# A nanobody against the helical face of PhnB

An arginine stands in a helix on the surface of the PhnB protein from Actinomadura, surrounded by small residues such as alanine, serine and threonine. It offers a binder both a charged tip and a nonpolar stalk. Here a nanobody (VHH) was modelled against this patch and changed stepwise, each mutant being compared with the running best. All structures and binding effects described were computed, and none was measured at the bench.

Target sequence: MNLFPKLVVDDASRAVEFYTTVLGLQETERFETPDEKIVHVRLVHGDVQLTLKDEDAVDAGPTALGLDRSPVIINLDVADPDAVASRMEAGGATVIYPVEDHPYGRMGRLRDPFGHVWIVRRLDGG

Starting nanobody: QVQLQESGGGLVQAGGSLRLSCAASGSVVSGGLVGWYRQAPGKQREFVAISYLGRINYAGSVKGRFTISRDNAKNTVYLQMNSLEPEDTAVYYCNVMRGSGEYWGQGTQVTVSA

A model of the two together, with the target as the first chain:
Amino acid sequence: MNLFPKLVVDDASRAVEFYTTVLGLQETERFETPDEKIVHVRLVHGDVQLTLKDEDAVDAGPTALGLDRSPVIINLDVADPDAVASRMEAGGATVIYPVEDHPYGRMGRLRDPFGHVWIVRRLDGG
Amino acid sequence: QVQLQESGGGLVQAGGSLRLSCAASGSVVSGGLVGWYRQAPGKQREFVAISYLGRINYAGSVKGRFTISRDNAKNTVYLQMNSLEPEDTAVYYCNVMRGSGEYWGQGTQVTVSA
């Protein structure tokens, strides 16, 4: 069984560039409409999968942009959460709270340029 | 395989300056997310400076003293370190993120004596 999200964004091409560069994900498949809207793109890193699409009037939207609070928070466990959070911020993410030591691990929370909220946490043993 | 190689580290007295260079063996610096990180003994690696798409971000502890820059034609990233303090003593690592590629140097030692 595999479980992974499909994120709906206002500019999936720009989002692919953000997630591949900032998170080190690799694009493995893409389907577009004739007018170059992305219906589906898959990004991978090992067993991790993230999929994206452009918003449309039929089956997907609104995007997370303009939401006061997100109904979804994505957990990302990485070897170096300080480095990942810093790259996210350099790519245009907003820090909700910085990466710090907590009793339950080293983590922070960020909102990416497309409105999705991430907890970036240290993967134990990494 | 793209390789990163740092140089310019060494021993310097407090208040001194050093310039670190990071040479890439392939064309990854142009359009890349480039950064410097450091790790002191017994501490976690921490971000120092990042440059991406016209944005530059510095760690608070180095802001105003350190400057990241790049030369895309030479595939080289720089860190100018001024007003060095003993607390800046660490191994400094260059990082480049380009597309799905993640590249790290092996690090260069910077030691700042009182």
């Amino acid at each position: 069984m595999n479980l992974f999200p499909k994120l709906v964004v206002d500019d999936a091409s720009r989002a692919v560039e953000f997630y591949t560069t900032v998170l080190g994900l690799q694009e493995t498949e893409r389907f577009e409409t004739p007018d170059e809207k992305i219906v589906h793109v898959r990004l991978v890193h090992g067993d991790v999968q993230l999929t994206l699409k452009d918003e449309d009037a039929v089956d997907a939207g609104p995007t997370a942009l303009g939401l006061d609070r997100s109904p979804v928070i994505i957990n990302l466990d990485v070897a170096d959460p300080d480095a990942v959070a810093s790259r996210m911020e350099a790519g245009g993410a907003t820090v909700i709270y910085p990466v710090e030591d907590h009793p339950y691990g080293r983590m922070g929370r960020l909102r990416d340029p497309f409105g999705h909220v991430w907890i970036v946490r240290r993967l134990d043993g990494g | 395989q793209v390789q990163l190689q740092e140089s310019g580290g060494g021993l310097v007295q407090a208040g001194g300056s050093l310039r670190l260079s990071c040479a890439a063996s392939g064309s990854v610096v142009s359009g890349g997310l480039v950064g410097w990180y450091r790790q002191a003994p017994g501490k976690q690696r921490e971000f120092v400076a990042i440059s991406y798409l016209g944005r530059i971000n510095y760690a608070g502890s180095v802001k105003g003293r350190f400057t990241i820059s790049r030369d895309n034609a030479k595939n080289t990233v720089y860190l100018q370190m001024n007003s060095l303090e003993p607390e800046d003593t660490a191994v400094y690592y260059c990082n480049v993120m380009r597309g799905s590629g993640e590249y790290w140097g092996q690090g260069t030692q910077v030691t700042v004596s009182a």

Residues are numbered sequentially along each chain, without an antibody numbering scheme.

The arginine, target Arg87, shared its helix with Ala83, Ser86, Glu89, Ala90 and Gly91, while a neighbouring helix supplied Thr20, Thr21 and Val22. Binder Leu33 and Met97 each bridged Thr21 and Arg87, and the CDR2 loop lay around target Ala90. From the binder's framework, Tyr37 touched Ala83, Phe47 touched Ser86, and Gln44 made a hydrogen bond to target Arg122.

## CDR2 and CDR1 over the helices

The first mutant was Arg55Phe, in CDR2, where the arginine only grazed target Ala90 and Gly92. The predicted effect was negative. No reliable binding pose emerged, which so marginal a contact does not readily explain.

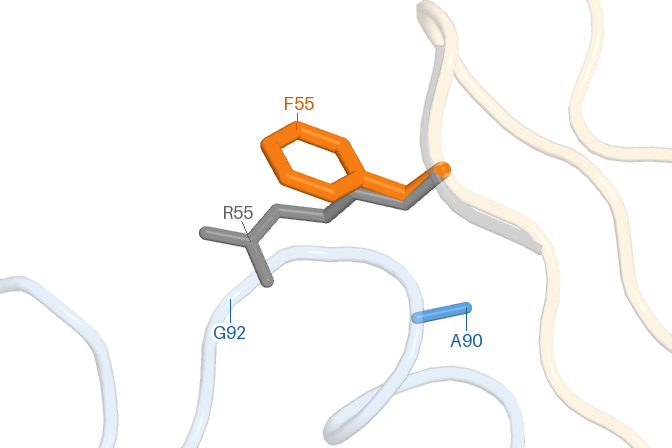
Arg55Phe laid onto the earlier design's pose, with the old side chain in gray, the new one in orange, and target Ala90 and Gly92 in blue. The close-ups each come from a single predicted structure, whose polar contacts are dashed; the discussion ignores those that don't recur across predictions.

Ile50Met changed a CDR2 residue that rested against target Ser86, Arg87 and Ala90. This mutant was inferior by the score and could not be placed with confidence. Methionine is also hydrophobic, but its long, flexible chain may fit the helix less snugly than a compact, branched one.

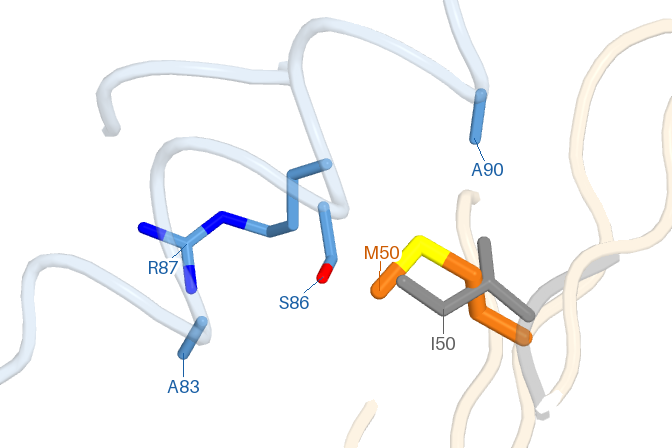
Ile50Met beside target Ala83, Ser86, Arg87 and Ala90.

In CDR1, Leu33Asp put a negative charge where leucine had lain against target Thr21 and Arg87. Predicted affinity was lower, and the pose became uncertain. An acid beside an arginine suggests a salt bridge, but the leucine probably supplied close nonpolar packing that a short, strongly hydrated side chain could not replace.

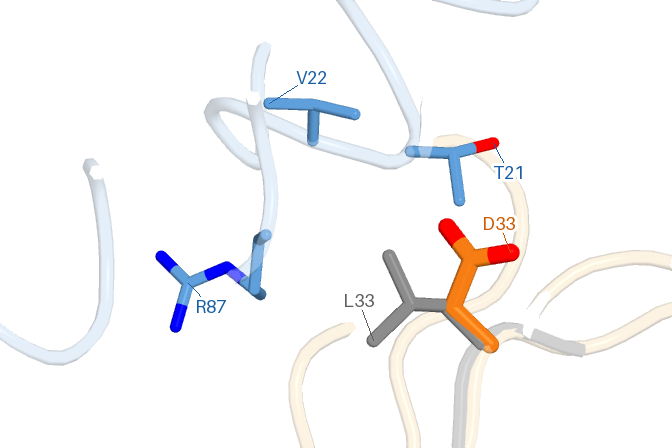
Leu33Asp laid onto the earlier design's pose, near target Thr21, Val22 and Arg87.

Leu33Phe offered the same two target residues a larger hydrophobic group. It too had a negative predicted effect. The model settled on no convincing complex, perhaps because a rigid ring did not fit the space between the helices.

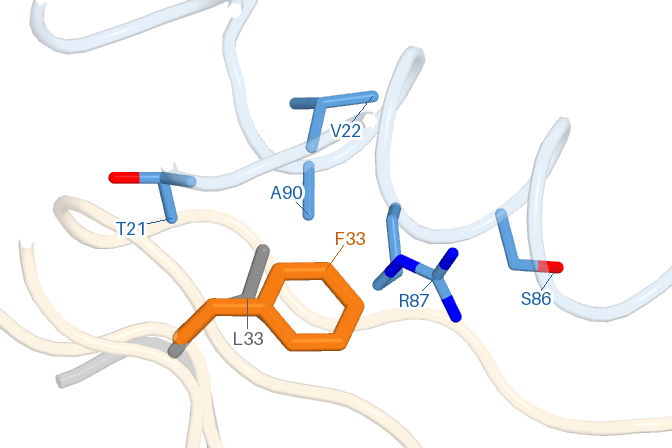
Leu33Phe with target Thr21, Val22, Ser86, Arg87 and Ala90.

Tyr52Gln replaced the CDR2 ring that covered target Thr21, Ala90 and Gly91. By the score, the mutant was inferior. Its placement was unreliable. Small residues leave a shallow surface that suits a flat ring, and a slender polar chain presumably covered it poorly.

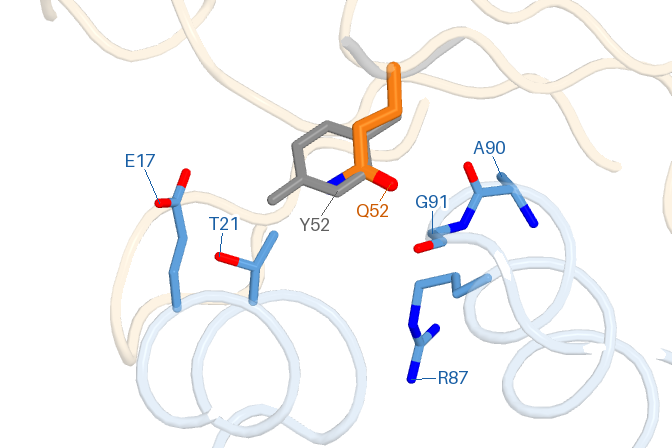
Tyr52Gln laid onto the earlier design's pose, among target Glu17, Thr21, Arg87, Ala90 and Gly91.

## The tip of CDR3

Binder Ser100 leaned against Gln26, in a strand of the target, and Ser100Gly removed its side chain. Predicted affinity was higher, and this mutant became the running best. Gly100 formed a main-chain hydrogen bond with the backbone of target Thr20. Glycine can approach closely and adopt backbone angles that other residues disfavor, either of which may have allowed the bond.

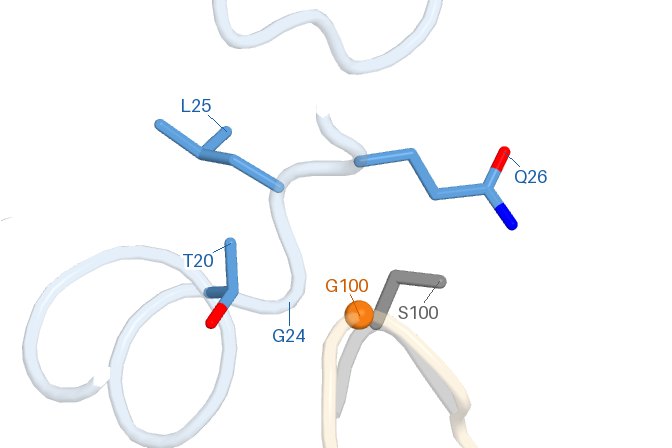
Ser100Gly near target Thr20, Gly24, Leu25 and Gln26.

Gly100Ile then placed a bulky, branched side chain on the residue bonded to Thr20. The predicted effect was strongly negative, and no dependable pose remained. Taken with the serine result, this suggested that the loop needed freedom or clearance here more than added hydrophobic surface.

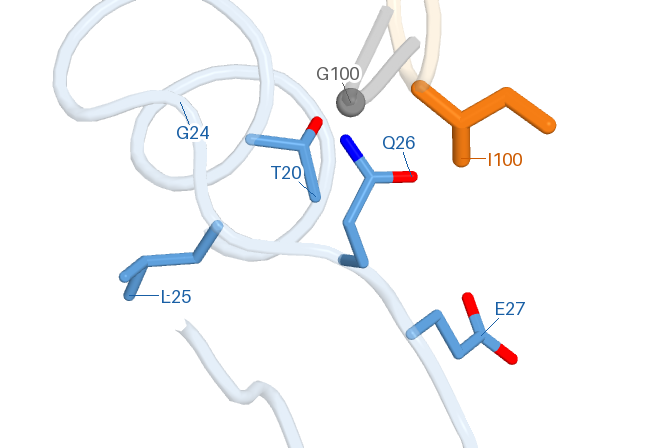
Gly100Ile with target Thr20, Gly24, Leu25, Gln26 and Glu27.

## Around the rim and between the helices

Asn57, in CDR2, had made a hydrogen bond to target Glu89 in the starting design, but in the running best it only brushed Ser86, Glu89 and Ala90. Changing it, as Asn57Tyr, gave a lower predicted affinity. The tyrosine packed against Ala90 alone, so the ring may have been too large to settle along the helix.

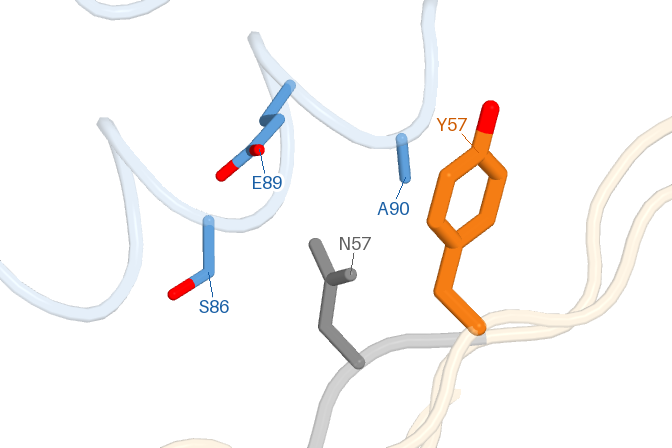
Asn57Tyr beside target Ser86, Glu89 and Ala90.

Gly31Phe added a ring to a CDR1 position in faint contact with target Glu17. The mutant proved inferior by the score. Phe31 found no lasting partner on the target, and probably left hydrophobic surface exposed for no return.

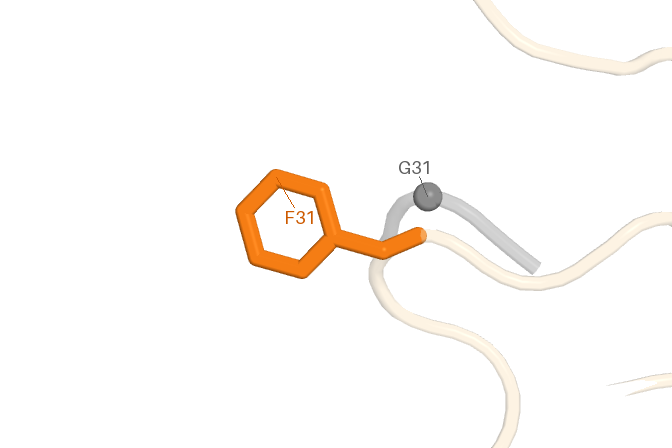
Gly31Phe, with no target residue close enough to be drawn.

Leu33Asn returned to the leucine spanning target Thr21 and Arg87, this time with a neutral polar group. Predicted affinity was much lower. The complex could not be modelled confidently, which implied that the earlier aspartate's charge was not the whole problem, since both changes gave up leucine's nonpolar shape.

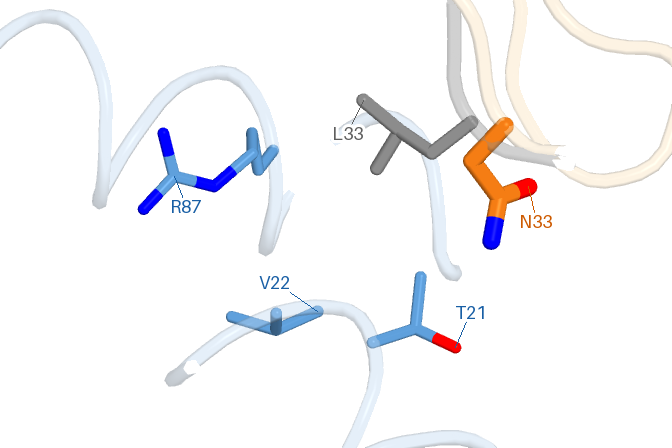
Leu33Asn near target Thr21, Val22 and Arg87.

Gly31Glu introduced an acid where glycine had skimmed target Glu17. The predicted effect was about neutral, and the running best was retained. Glu31 made no consistent contact, and was presumably more comfortable in water than phenylalanine had been. Elsewhere, binder Leu33 reached Val22, Tyr37 formed a hydrogen bond to Arg87, and Arg55 formed one to the backbone of Glu89. These additions brought no net gain, a reminder that more contacts need not mean a better design.

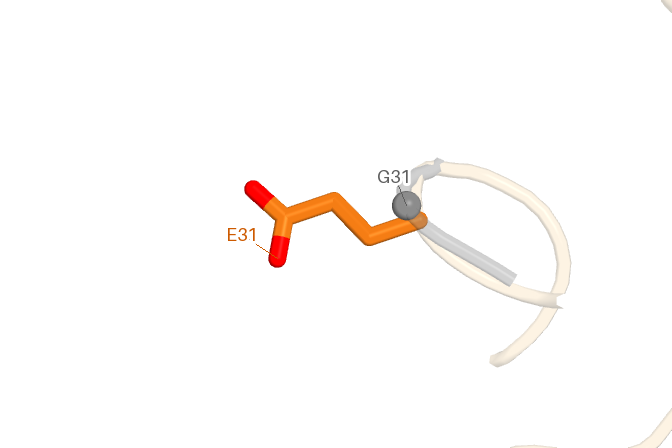
Gly31Glu, with no target residue near enough to appear.

Asn57Val put a small hydrophobic residue at the position lightly touching target Ser86, Glu89 and Ala90. It was superior by the score and joined Ser100Gly in the running best. Val57 packed against both Glu89 and Ala90. Valine seemed to match the alanine's methyl group and the carbon stalk of the glutamate better than polar asparagine or bulky tyrosine had.

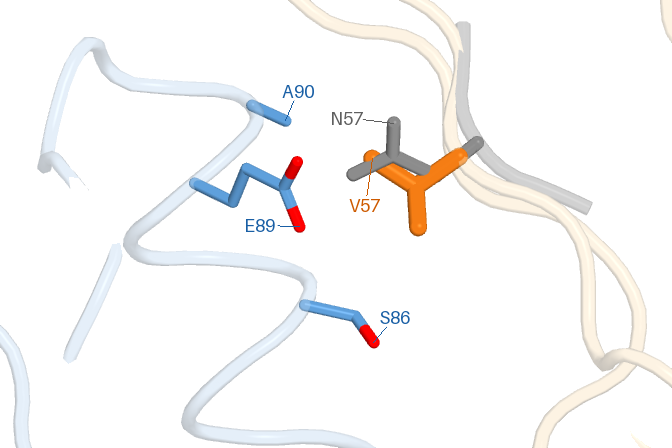
Asn57Val beside target Ser86, Glu89 and Ala90.

Leu33Ile exchanged the leucine on target Thr21 and Arg87 for its isomer. Predicted affinity fell sharply, and no trustworthy pose was found. Isoleucine matches leucine in size and hydrophobicity but branches one carbon nearer the backbone. Together with the other replacements at this position, it pointed to a need for leucine's particular shape.

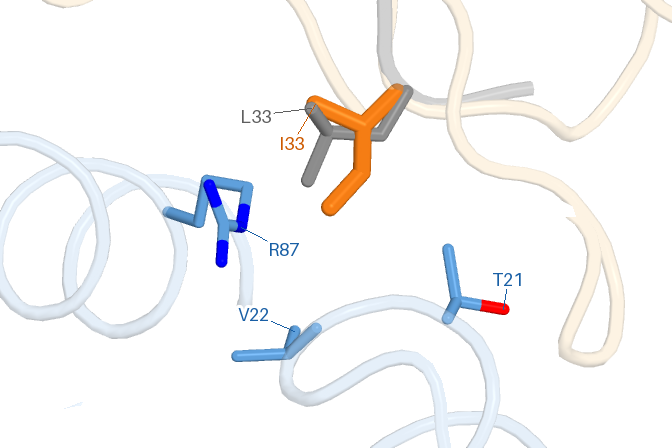
Leu33Ile with target Thr21, Val22 and Arg87.

## The CDR2 turn at the end of the helix

Tyr52Met substituted a flexible hydrophobic chain for the ring over target Thr21, Ala90 and Gly91. The predicted effect was negative. Met52 kept Thr21 and Ala90 but not Gly91, and binder Leu33 and Met97 both lost their packing on Thr21. The tyrosine may therefore have helped to hold its neighbours against that helix.

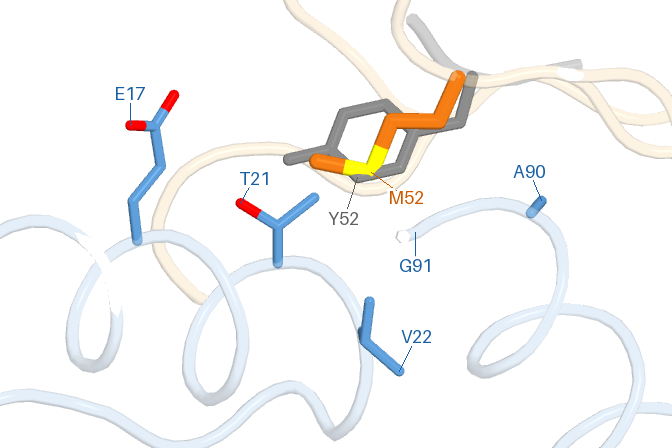
Tyr52Met among target Glu17, Thr21, Val22, Ala90 and Gly91.

Tyr52Leu set a shorter, branched chain against the same three target residues. This mutant was far inferior by the score, and its position on the target was uncertain. Glutamine, methionine and leucine all lacked the breadth and reach of tyrosine, which probably mattered more than hydrophobicity alone.

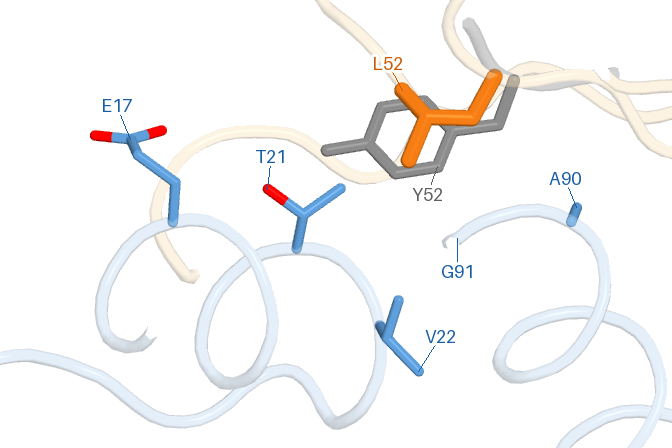
Tyr52Leu among target Glu17, Thr21, Val22, Ala90 and Gly91.

Arg55Pro changed the CDR2 arginine, which by this stage packed against target Ala90 and Gly92. Predicted affinity was much higher, and the mutant became the running best. Pro55 itself made only slight contact with Glu89 and Ala90. However, binder Leu53 and Gly54 each gained a main-chain hydrogen bond with the backbone of Ala90, and in CDR3 the backbone of Gly99 gained one to Thr21.

Carbonyl groups at the end of a helix often lack partners within it. Proline restricts the backbone, and may have held the CDR2 turn in a shape that could supply those partners. Phenylalanine, tried earlier, would have imposed no such restraint.

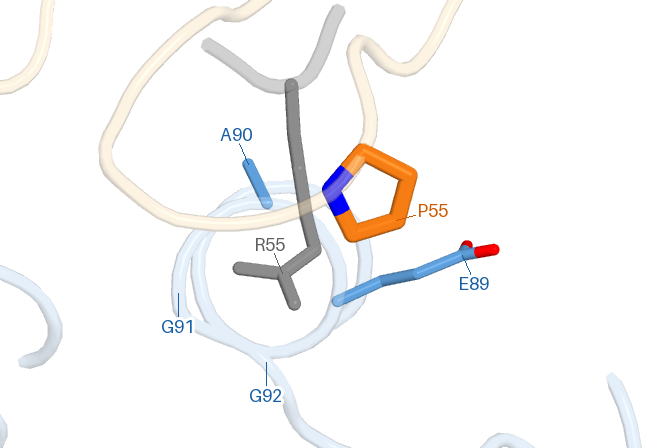
Arg55Pro with target Glu89, Ala90, Gly91 and Gly92.

## The assembled interface

The best design overall was Arg55Pro + Asn57Val + Ser100Gly. Its predicted affinity was far higher than that of the starting nanobody, and its interface was modelled with confidence.

Final nanobody: QVQLQESGGGLVQAGGSLRLSCAASGSVVSGGLVGWYRQAPGKQREFVAISYLGPIVYAGSVKGRFTISRDNAKNTVYLQMNSLEPEDTAVYYCNVMRGGGEYWGQGTQVTVSA

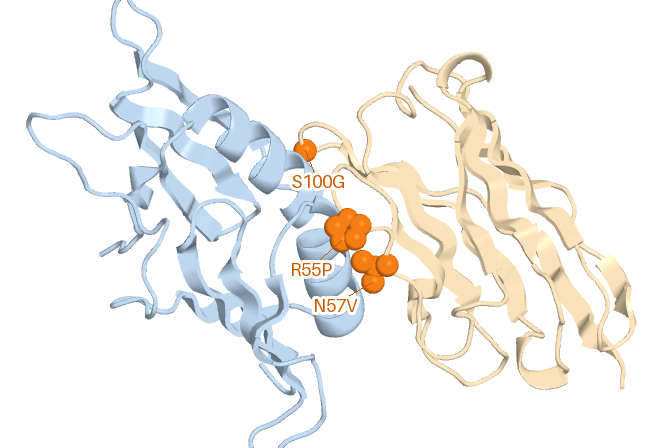
The final complex, with the target in pale blue, the binder in pale orange and the side chains that differ from the start as orange spheres.

## What the target wants

The predictions favored a closely fitted, largely nonpolar core across the two helices. On the binder, this meant leucine at 33 against target Thr21, Val22 and Arg87, and isoleucine at 50 against Ser86, Arg87 and Ala90. Tyrosine at 52 covered Thr21, Val22, Ala90 and Gly91 and also formed a hydrogen bond to Thr21. A small hydrophobic valine at 57 suited Ser86, Glu89 and Ala90. Binder Met97, Tyr37 and Phe47 added further packing, although they were never varied.

Around that core, the predictions favored loops able to make hydrogen bonds through their backbones. Proline at 55 accompanied the bonds from binder Leu53 and Gly54 to target Ala90, and glycine at 100 bonded to target Thr20.

They disfavored polar residues at 33, and even hydrophobic substitutes at 33, 50 and 52. They also weighed against aromatic rings at 31, 55 and 57, and against bulk at 100. On this surface, exact side-chain shape and backbone geometry appeared to count for more than added size or charge.